The target is a NIPSNAP family protein from Dickeya, possibly a single domain of it. Its site combines a helical face, neighboring loops and an exposed strand, and the binder is a nanobody. Nothing here is measured: all structures and effects on binding are computed predictions.

Target sequence: MMSVFQLRTYTLKTAAAASQYAEIWYRHIESLKLFHIATHGVFRPQENDRQVVALVSYADGVDIQATTLAYMSSDAFHADMAGFEMAMIENVEETQLVALPASPLQ

Starting binder sequence: EVQLLESGGGEVQPGGSLRLSCAASGFTSDVYMDSWYRQAPGKQREWVSHILQDGSTKYAESVKGRFTISRDNAKNTLYLQMSSLRAEDTAVYYCARFGIPGGTSRFVWGQGTLVTVKP

This is the structural model for those sequences.
């Protein structure tokens, strides 16, 4: 069974919104587990203070689009986002990745 | 180019009703979630309701029982039927679609339509 990895890059309208969203990711780490999504890291780019980057993974064969929509429509997601204005998220770039055979993350 | 266009806003007395419409065009993804949000003056934009393609809906507690979200797939149009309107419902209402087109997920927002509930 092979995990499918996804690098998610969130671009926020302001640096303050990016800092707020980075803190929301502490809650997302736990809520994503309810949907069998593992978080492997959450990062701030050194040269872009309006971004948050997360590396997550899904079980092989999972419909990623359907799982993402199920998560975003869930009570857990809405609880995580309480007090945060969704319009501050400008863009989410998603790159799907497959681990190389010798990669420490599998 | 993707677009969402709201209409149907206006002034209404307390207890009144309005139906908002949101016409969608240019979308190619068949996996998406449609939502209504609202923003009162000086406040953050808040979620009101969403509808999934399977017809399932969810509502913010503040509007549950008074607002109904629906979608006409043939017209590619999202609706919000609002009833028993209150002063606190005064806001600019935005429709939004979340989709995952071509490796980029984002909300696409409409320009908004103003609803004013007069005192």
């Amino acid at each position: 069974m092979m995990s499918v990895f996804q690098l998610r890059t969130y671009t926020l309208k302001t640096a303050a919104a990016a800092s707020q969203y980075a803190e929301i990711w502490y809650r997302h780490i736990e809520s994503l587990k309810l949907f069998h999504i593992a978080t492997h890291g959450v990062f701030r780019p050194q040269e872009n203070d309006r971004q948050v980057v997360a590396l997550v993974s899904y079980a092989d064969g999972v419909d990623i689009q359907a799982t993402t929509l199920a998560y975003m429509s869930s009570d857990a997601f809405h609880a995580d986002m309480a007090g945060f204005e969704m319009a501050m998220i400008e863009n989410v770039e998603e790159t799907q990745l497959v681990a190389l055979p010798a990669s420490p993350l599998q | 180019e993707v677009q969402l266009l709201e209409s149907g806003g206006g002034e209404v007395q307390p207890g009144g009703s309005l139906r908002l419409s949101c016409a969608a065009s240019g979308f190619t993804s068949d996996v998406y979630m449609d939502s209504w949000y609202r923003q009162a003056p000086g406040k953050q934009r808040e979620w009101v309701s969403h509808i999934l393609q399977d017809g399932s809906t969810k509502y913010a507690e503040s509007v549950k029982g008074r607002f109904t979200i629906s979608r006409d797939n043939a017209k590619n149009t999202l609706y919000l039927q609002m009833s028993s309107l209150r002063a606190e419902d005064t806001a600019v209402y935005y429709c939004a679609r979340f989709g995952i087109p071509g490796g980029t997920s984002r909300f696409v927002w409409g320009q908004g339509t103003l609803v004013t509930v007069k005192p």

Numbering runs sequentially along each chain and follows no antibody scheme. At the start, the binder's CDR3 lies against target Gln65, Thr68, Met72 and Met86 and forms backbone hydrogen bonds with the strand at Val92 and Glu94. CDR1 and CDR2 meet the target between Leu69 and Asp75, while the framework covers His78 and Glu85 to Ala87.

The first design changes leucine 52 to asparagine and glycine 103 to arginine, and this form is predicted to grip the target far less tightly than its parent, the starting binder. In the parent, CDR2 Leu52 rests on target Ser73, and CDR3 Gly103 bonds to the backbone of target Glu94. The variant cannot be placed reliably, so the two edits cannot be judged separately.

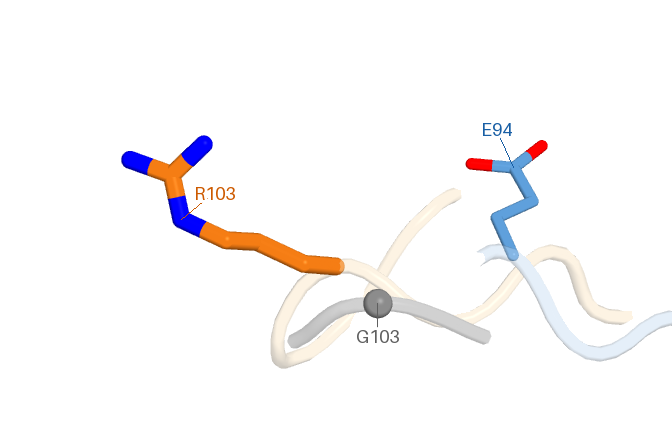
Glycine 103 to arginine beside target Glu94, with the old residue gray, the new one orange and the target blue. The close-ups each come from a single predicted structure, whose polar contacts are dashed; only those that persist from model to model count as bonds in the text.

Changing leucine 52 to valine and serine 105 to alanine decreases binding, according to the structural model. Valine shortens the side chain facing target Ser73, and alanine removes the CDR3 hydroxyl that bonds to target Glu94. Either loss could matter, but the new arrangement is too uncertain to say.

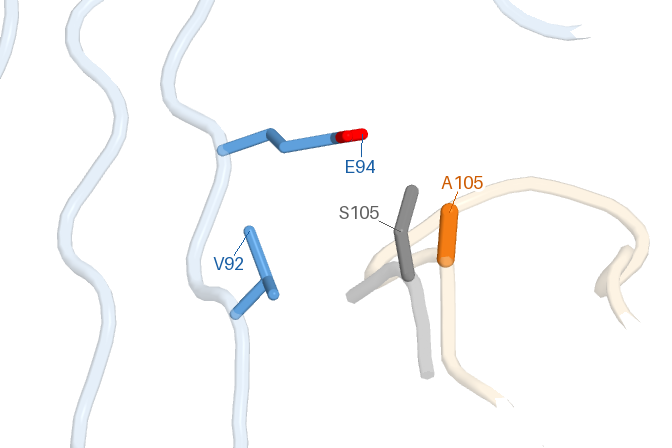
Serine 105 to alanine, with target Val92 and Glu94.

Editing threonine 104 to serine and phenylalanine 107 to asparagine, both in CDR3, seems to diminish predicted affinity sharply. Binder Thr104 only grazes the target strand, whereas Phe107 lies against target Met72 and Met86. No dependable complex emerges, though a small polar amide is plausibly a poor substitute for a ring between methionines.

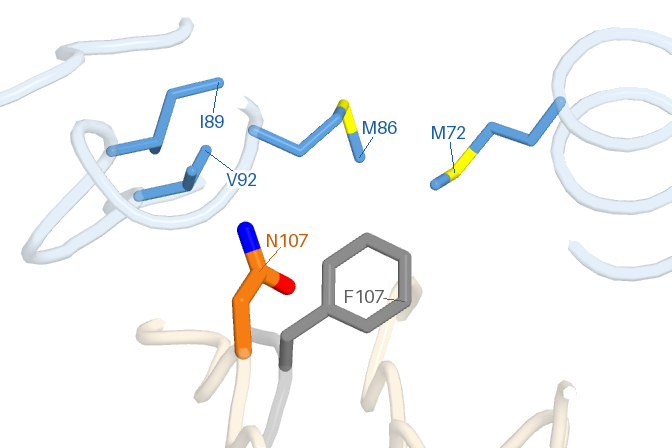
Phenylalanine 107 to asparagine, with target Met72, Met86, Ile89 and Val92.

For the binder carrying serine 105 to isoleucine and phenylalanine 107 to tryptophan, the modelled association is on par with the parent's. Ile105 trades hydrogen bonds with target Val92 and Glu94 for packing against them. Trp107 keeps both target methionines and reaches Ile89. Elsewhere, binder Arg106 gains a hydrogen bond to target Asn91, and binder Leu52 leaves target Ser73. Gains and losses may cancel, and the parent stays.

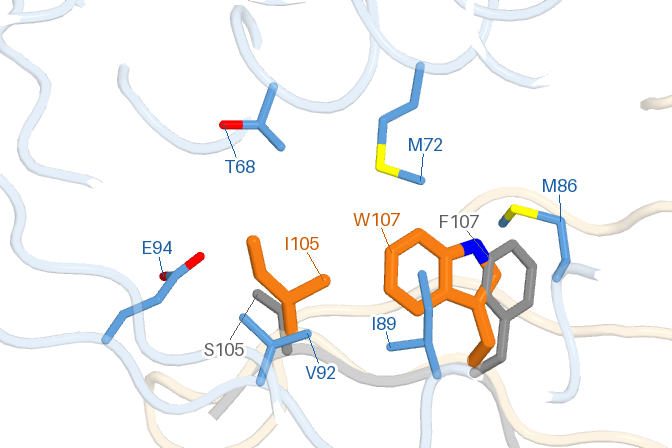
Serine 105 to isoleucine and phenylalanine 107 to tryptophan, with target Met72, Met86, Ile89, Val92 and Glu94.

With valine 31 to isoleucine in CDR1, the variant seems to bind about as strongly as the parent in the prediction. Val31 touches target Leu69, but the longer isoleucine finds no lasting partner, and binder Ile100 loses its backbone hydrogen bond to target Gln65. Neither contact appears decisive here. The edit is not kept.

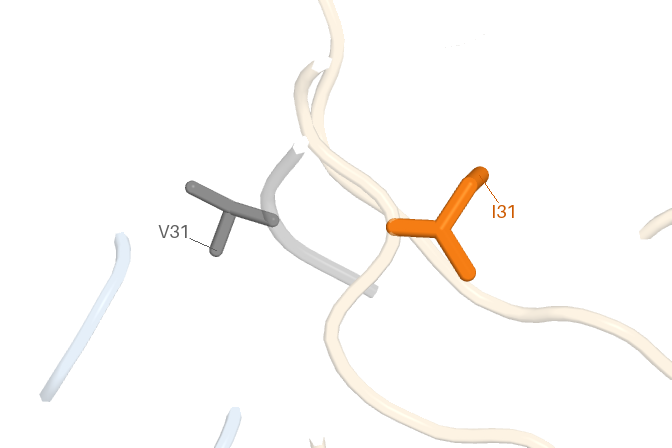
Valine 31 to isoleucine, with the old binder overlaid on the new pose and no target residue near enough to draw.

The form with isoleucine 100 to histidine and glycine 103 to asparagine is expected to grip the target much less tightly. In the parent, Ile100 sits against target Gln65 and Thr68, and Gly103 pairs with target Glu94. Polar replacements might disturb CDR3 where it spans helix and strand, but there is no trustworthy pose to confirm this.

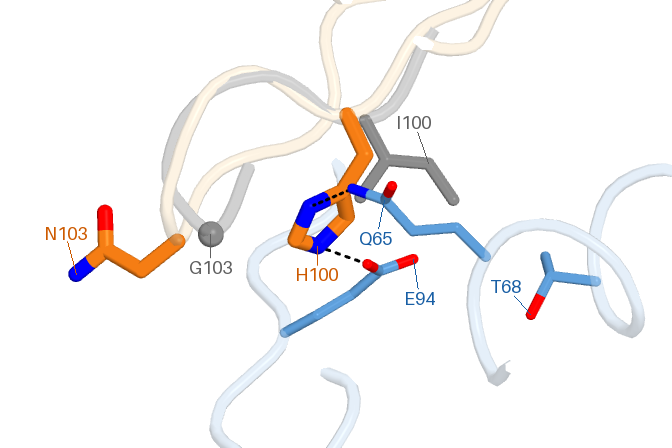
Isoleucine 100 to histidine and glycine 103 to asparagine, with target Gln65, Thr68 and Glu94.

According to the structural model, valine 31 to lysine with glycine 99 to glutamate increases binding. Binder position 31 gives up target Leu69, and the lysine lies along target Gln65 and forms a salt bridge with Asp63. Position 99 in CDR3 has no stable target contact before or after. The charge pair is the likelier explanation, although an effect of Glu99 on loop shape cannot be excluded. This design becomes the parent.

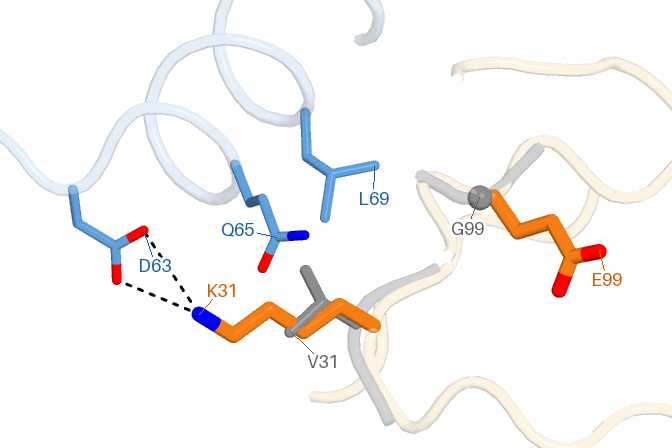
Valine 31 to lysine and glycine 99 to glutamate, with target Asp63, Gln65 and Leu69.

Changing isoleucine 100 to phenylalanine seems to enhance computed affinity greatly. The ring keeps the packing against target Gln65 and Thr68 and extends it to Leu69, although the backbone hydrogen bond to Gln65 disappears. Binder Lys31, Thr104 and Arg106 pick up target Ala66, Glu93 and Asn91, respectively. Binder Phe98 leaves target Thr68, and framework Gln44 loses its bond to target Gly83. This single edit accounts for the gain, probably because a broad ring covers the helix better, and it is carried forward.

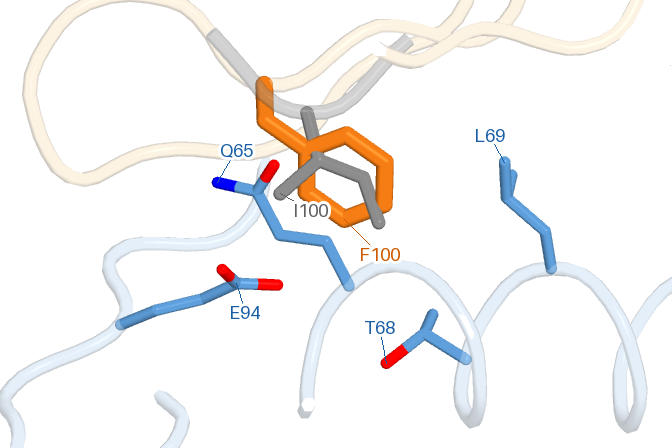
Isoleucine 100 to phenylalanine, with target Gln65, Thr68, Leu69 and Glu94.

For the binder carrying phenylalanine 100 to asparagine and glycine 103 to histidine, predicted association is strongly disfavored relative to the parent. Asn100 hydrogen bonds to target Gln65 and Glu94 but no longer covers Thr68 or Leu69. His103 retains the backbone pairing with target Glu94. That points to the missing ring as the main cost, which new polar bonds apparently do not repay.

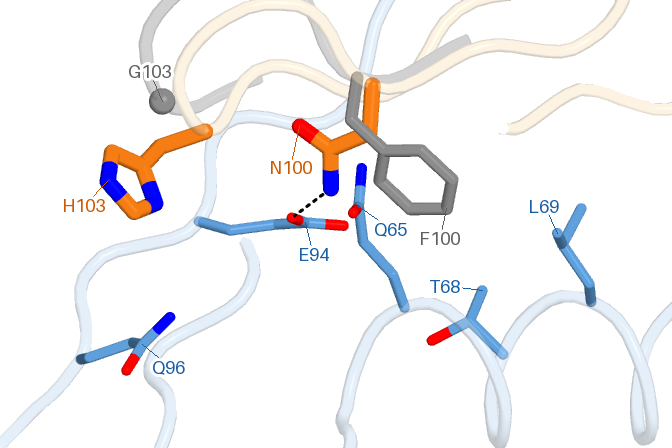
Phenylalanine 100 to asparagine and glycine 103 to histidine, with target Gln65, Thr68, Leu69 and Glu94.

With phenylalanine 98 to isoleucine and threonine 104 to histidine, the modelled variant seems to bind less strongly than the parent. CDR3 Phe98 touches target Leu69 and Met72, whereas isoleucine reaches only Met72. His104 stays against target Glu93, as threonine does. Binder Gln44 regains its bond to target Gly83, and binder Arg106 loses target Asn91. Reduced coverage of the helix is a plausible cause, though the edits are not separated.

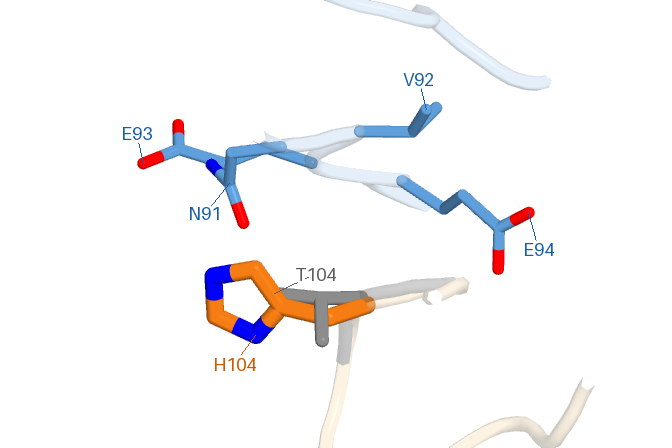
Threonine 104 to histidine, with target Asn91, Val92, Glu93 and Glu94.

The form with serine 29 to phenylalanine and glycine 103 to proline is predicted to grip the target about as tightly as the parent. Position 29 in CDR1 has no consistent target contact either way, and binder Thr104 shifts from target Glu93 to Asn91. Pro103 preserves the backbone bond with target Glu94. Since proline has no amide hydrogen, that bond presumably uses its carbonyl. Neither edit is kept.

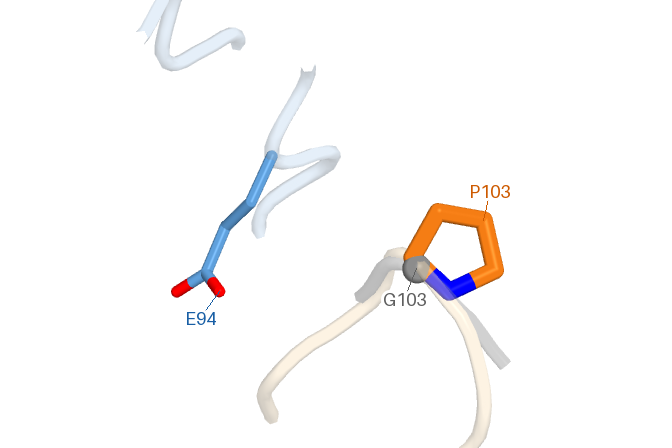
Glycine 103 to proline, with target Glu94.

Changing aspartate 30 to serine leaves binding essentially unaffected, according to the structural model. Asp30 in CDR1 only brushes target Gln65, and serine makes no persistent contact, so this peripheral charge appears dispensable. The parent is retained.

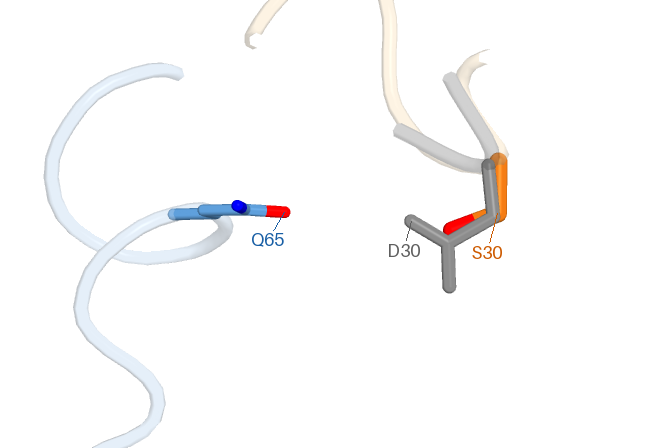
Aspartate 30 to serine, with target Gln65.

Editing serine 105 to aspartate and phenylalanine 107 to tyrosine seems to diminish predicted affinity. Asp105 keeps the backbone bond to target Val92 and gains a salt bridge with target Arg8, but it places a negative charge beside target Glu94, where serine offers a hydrogen bond. Tyr107 still meets both target methionines, while binder Lys31 and Arg106 lose target Ala66 and Asn91. Charge repulsion, or a hydroxyl in nonpolar surroundings, may outweigh the new bridge.

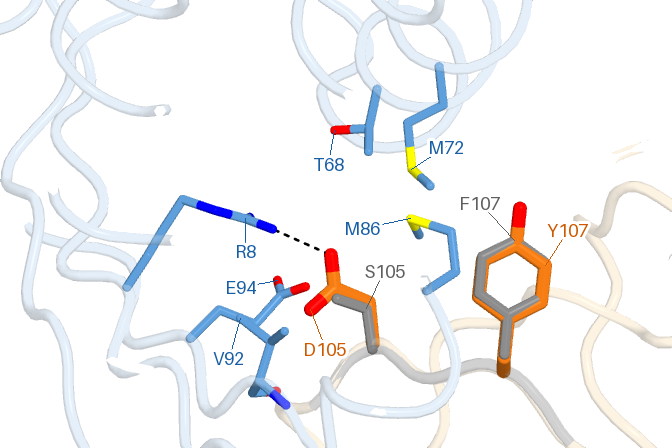
Serine 105 to aspartate and phenylalanine 107 to tyrosine, with target Arg8, Met72, Met86, Val92 and Glu94.

For the binder carrying glutamate 99 to valine and proline 101 to serine, computed association is favored over the parent's. Neither CDR3 position holds a steady target contact before or after, and the only contact change is binder Thr104 moving from target Glu93 to Asn91. The contacts do not explain the gain, though loop shape may contribute. Both edits pass into the new parent.

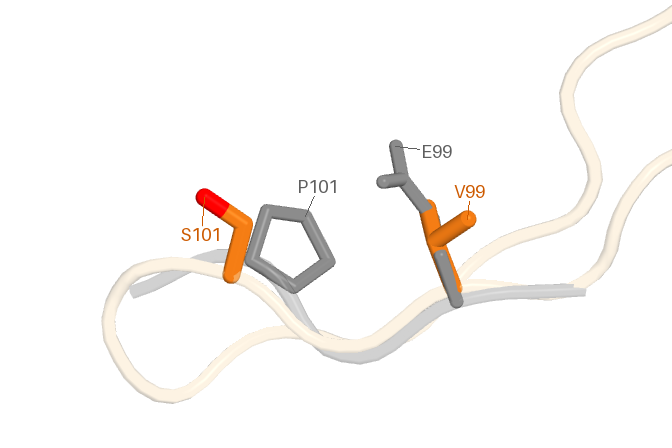
Glutamate 99 to valine and proline 101 to serine, with no target residue near enough to draw.

The phenylalanine 98 to serine variant seems, in the prediction, to bind far less strongly than the parent. Serine scarcely reaches target Leu69 and Met72, which the ring covers. Binder Lys31 also loses target Ala66, and framework Arg45 swaps packing for a backbone hydrogen bond at target Glu85. As a lone edit, this supports a need for nonpolar bulk at position 98.

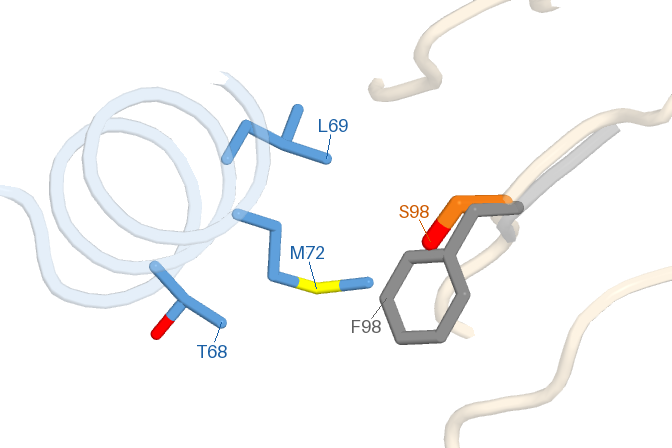
Phenylalanine 98 to serine, with target Thr68, Leu69 and Met72.

The form with phenylalanine 100 to asparagine and phenylalanine 107 to leucine is expected to grip the target far less tightly. Asn100 exchanges all its helix packing for a hydrogen bond to target Glu94, and Leu107 holds target Met86 but loses Met72. Binder Thr104 gains packing and a hydrogen bond at target Glu93, apparently too little to replace the rings.

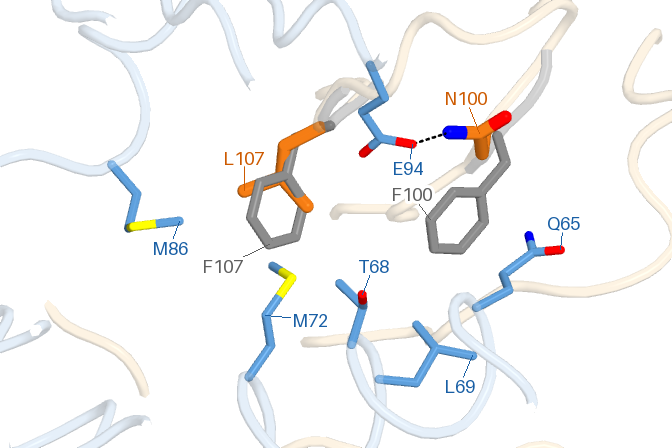
Phenylalanine 100 to asparagine and phenylalanine 107 to leucine, with target Gln65, Thr68, Leu69, Met72, Met86 and Glu94.

The best design in the series carries valine 31 to lysine, glycine 99 to valine, isoleucine 100 to phenylalanine and proline 101 to serine. Its predicted binding ranks far above that of the start, and its interface is modelled with confidence.

Final binder sequence: EVQLLESGGGEVQPGGSLRLSCAASGFTSDKYMDSWYRQAPGKQREWVSHILQDGSTKYAESVKGRFTISRDNAKNTLYLQMSSLRAEDTAVYYCARFVFSGGTSRFVWGQGTLVTVKP

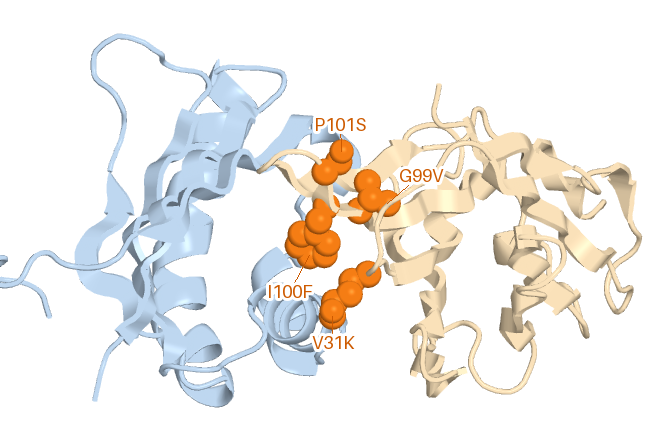
The whole final complex, with the target pale blue, the binder pale orange and side chains that differ from the start as orange spheres.

Against this target, the predictions favor aromatic side chains at binder positions 98, 100 and 107. Phe98 covers target Leu69 and Met72, Phe100 covers target Gln65, Thr68 and Leu69, and Phe107 spans target Met72 and Met86. Single edits support the first two, while the evidence at 107, where tryptophan also appears tolerated, comes from paired edits. The favored design also has lysine at 31 facing target Asp63, and valine at 99 with serine at 101, whose joint benefit is unexplained.

Along the strand, it pairs the backbone of binder positions 103 and 105 with target Glu94 and Val92, and either glycine or proline appears to serve at 103. Framework Tyr37, Trp47 and Trp109 cover target His78, Met86 and Ala87 but remain untested. The predictions disfavor designs with small or polar replacements for the CDR3 rings, even when these add hydrogen bonds, and suggest caution with negative charge beside target Glu94.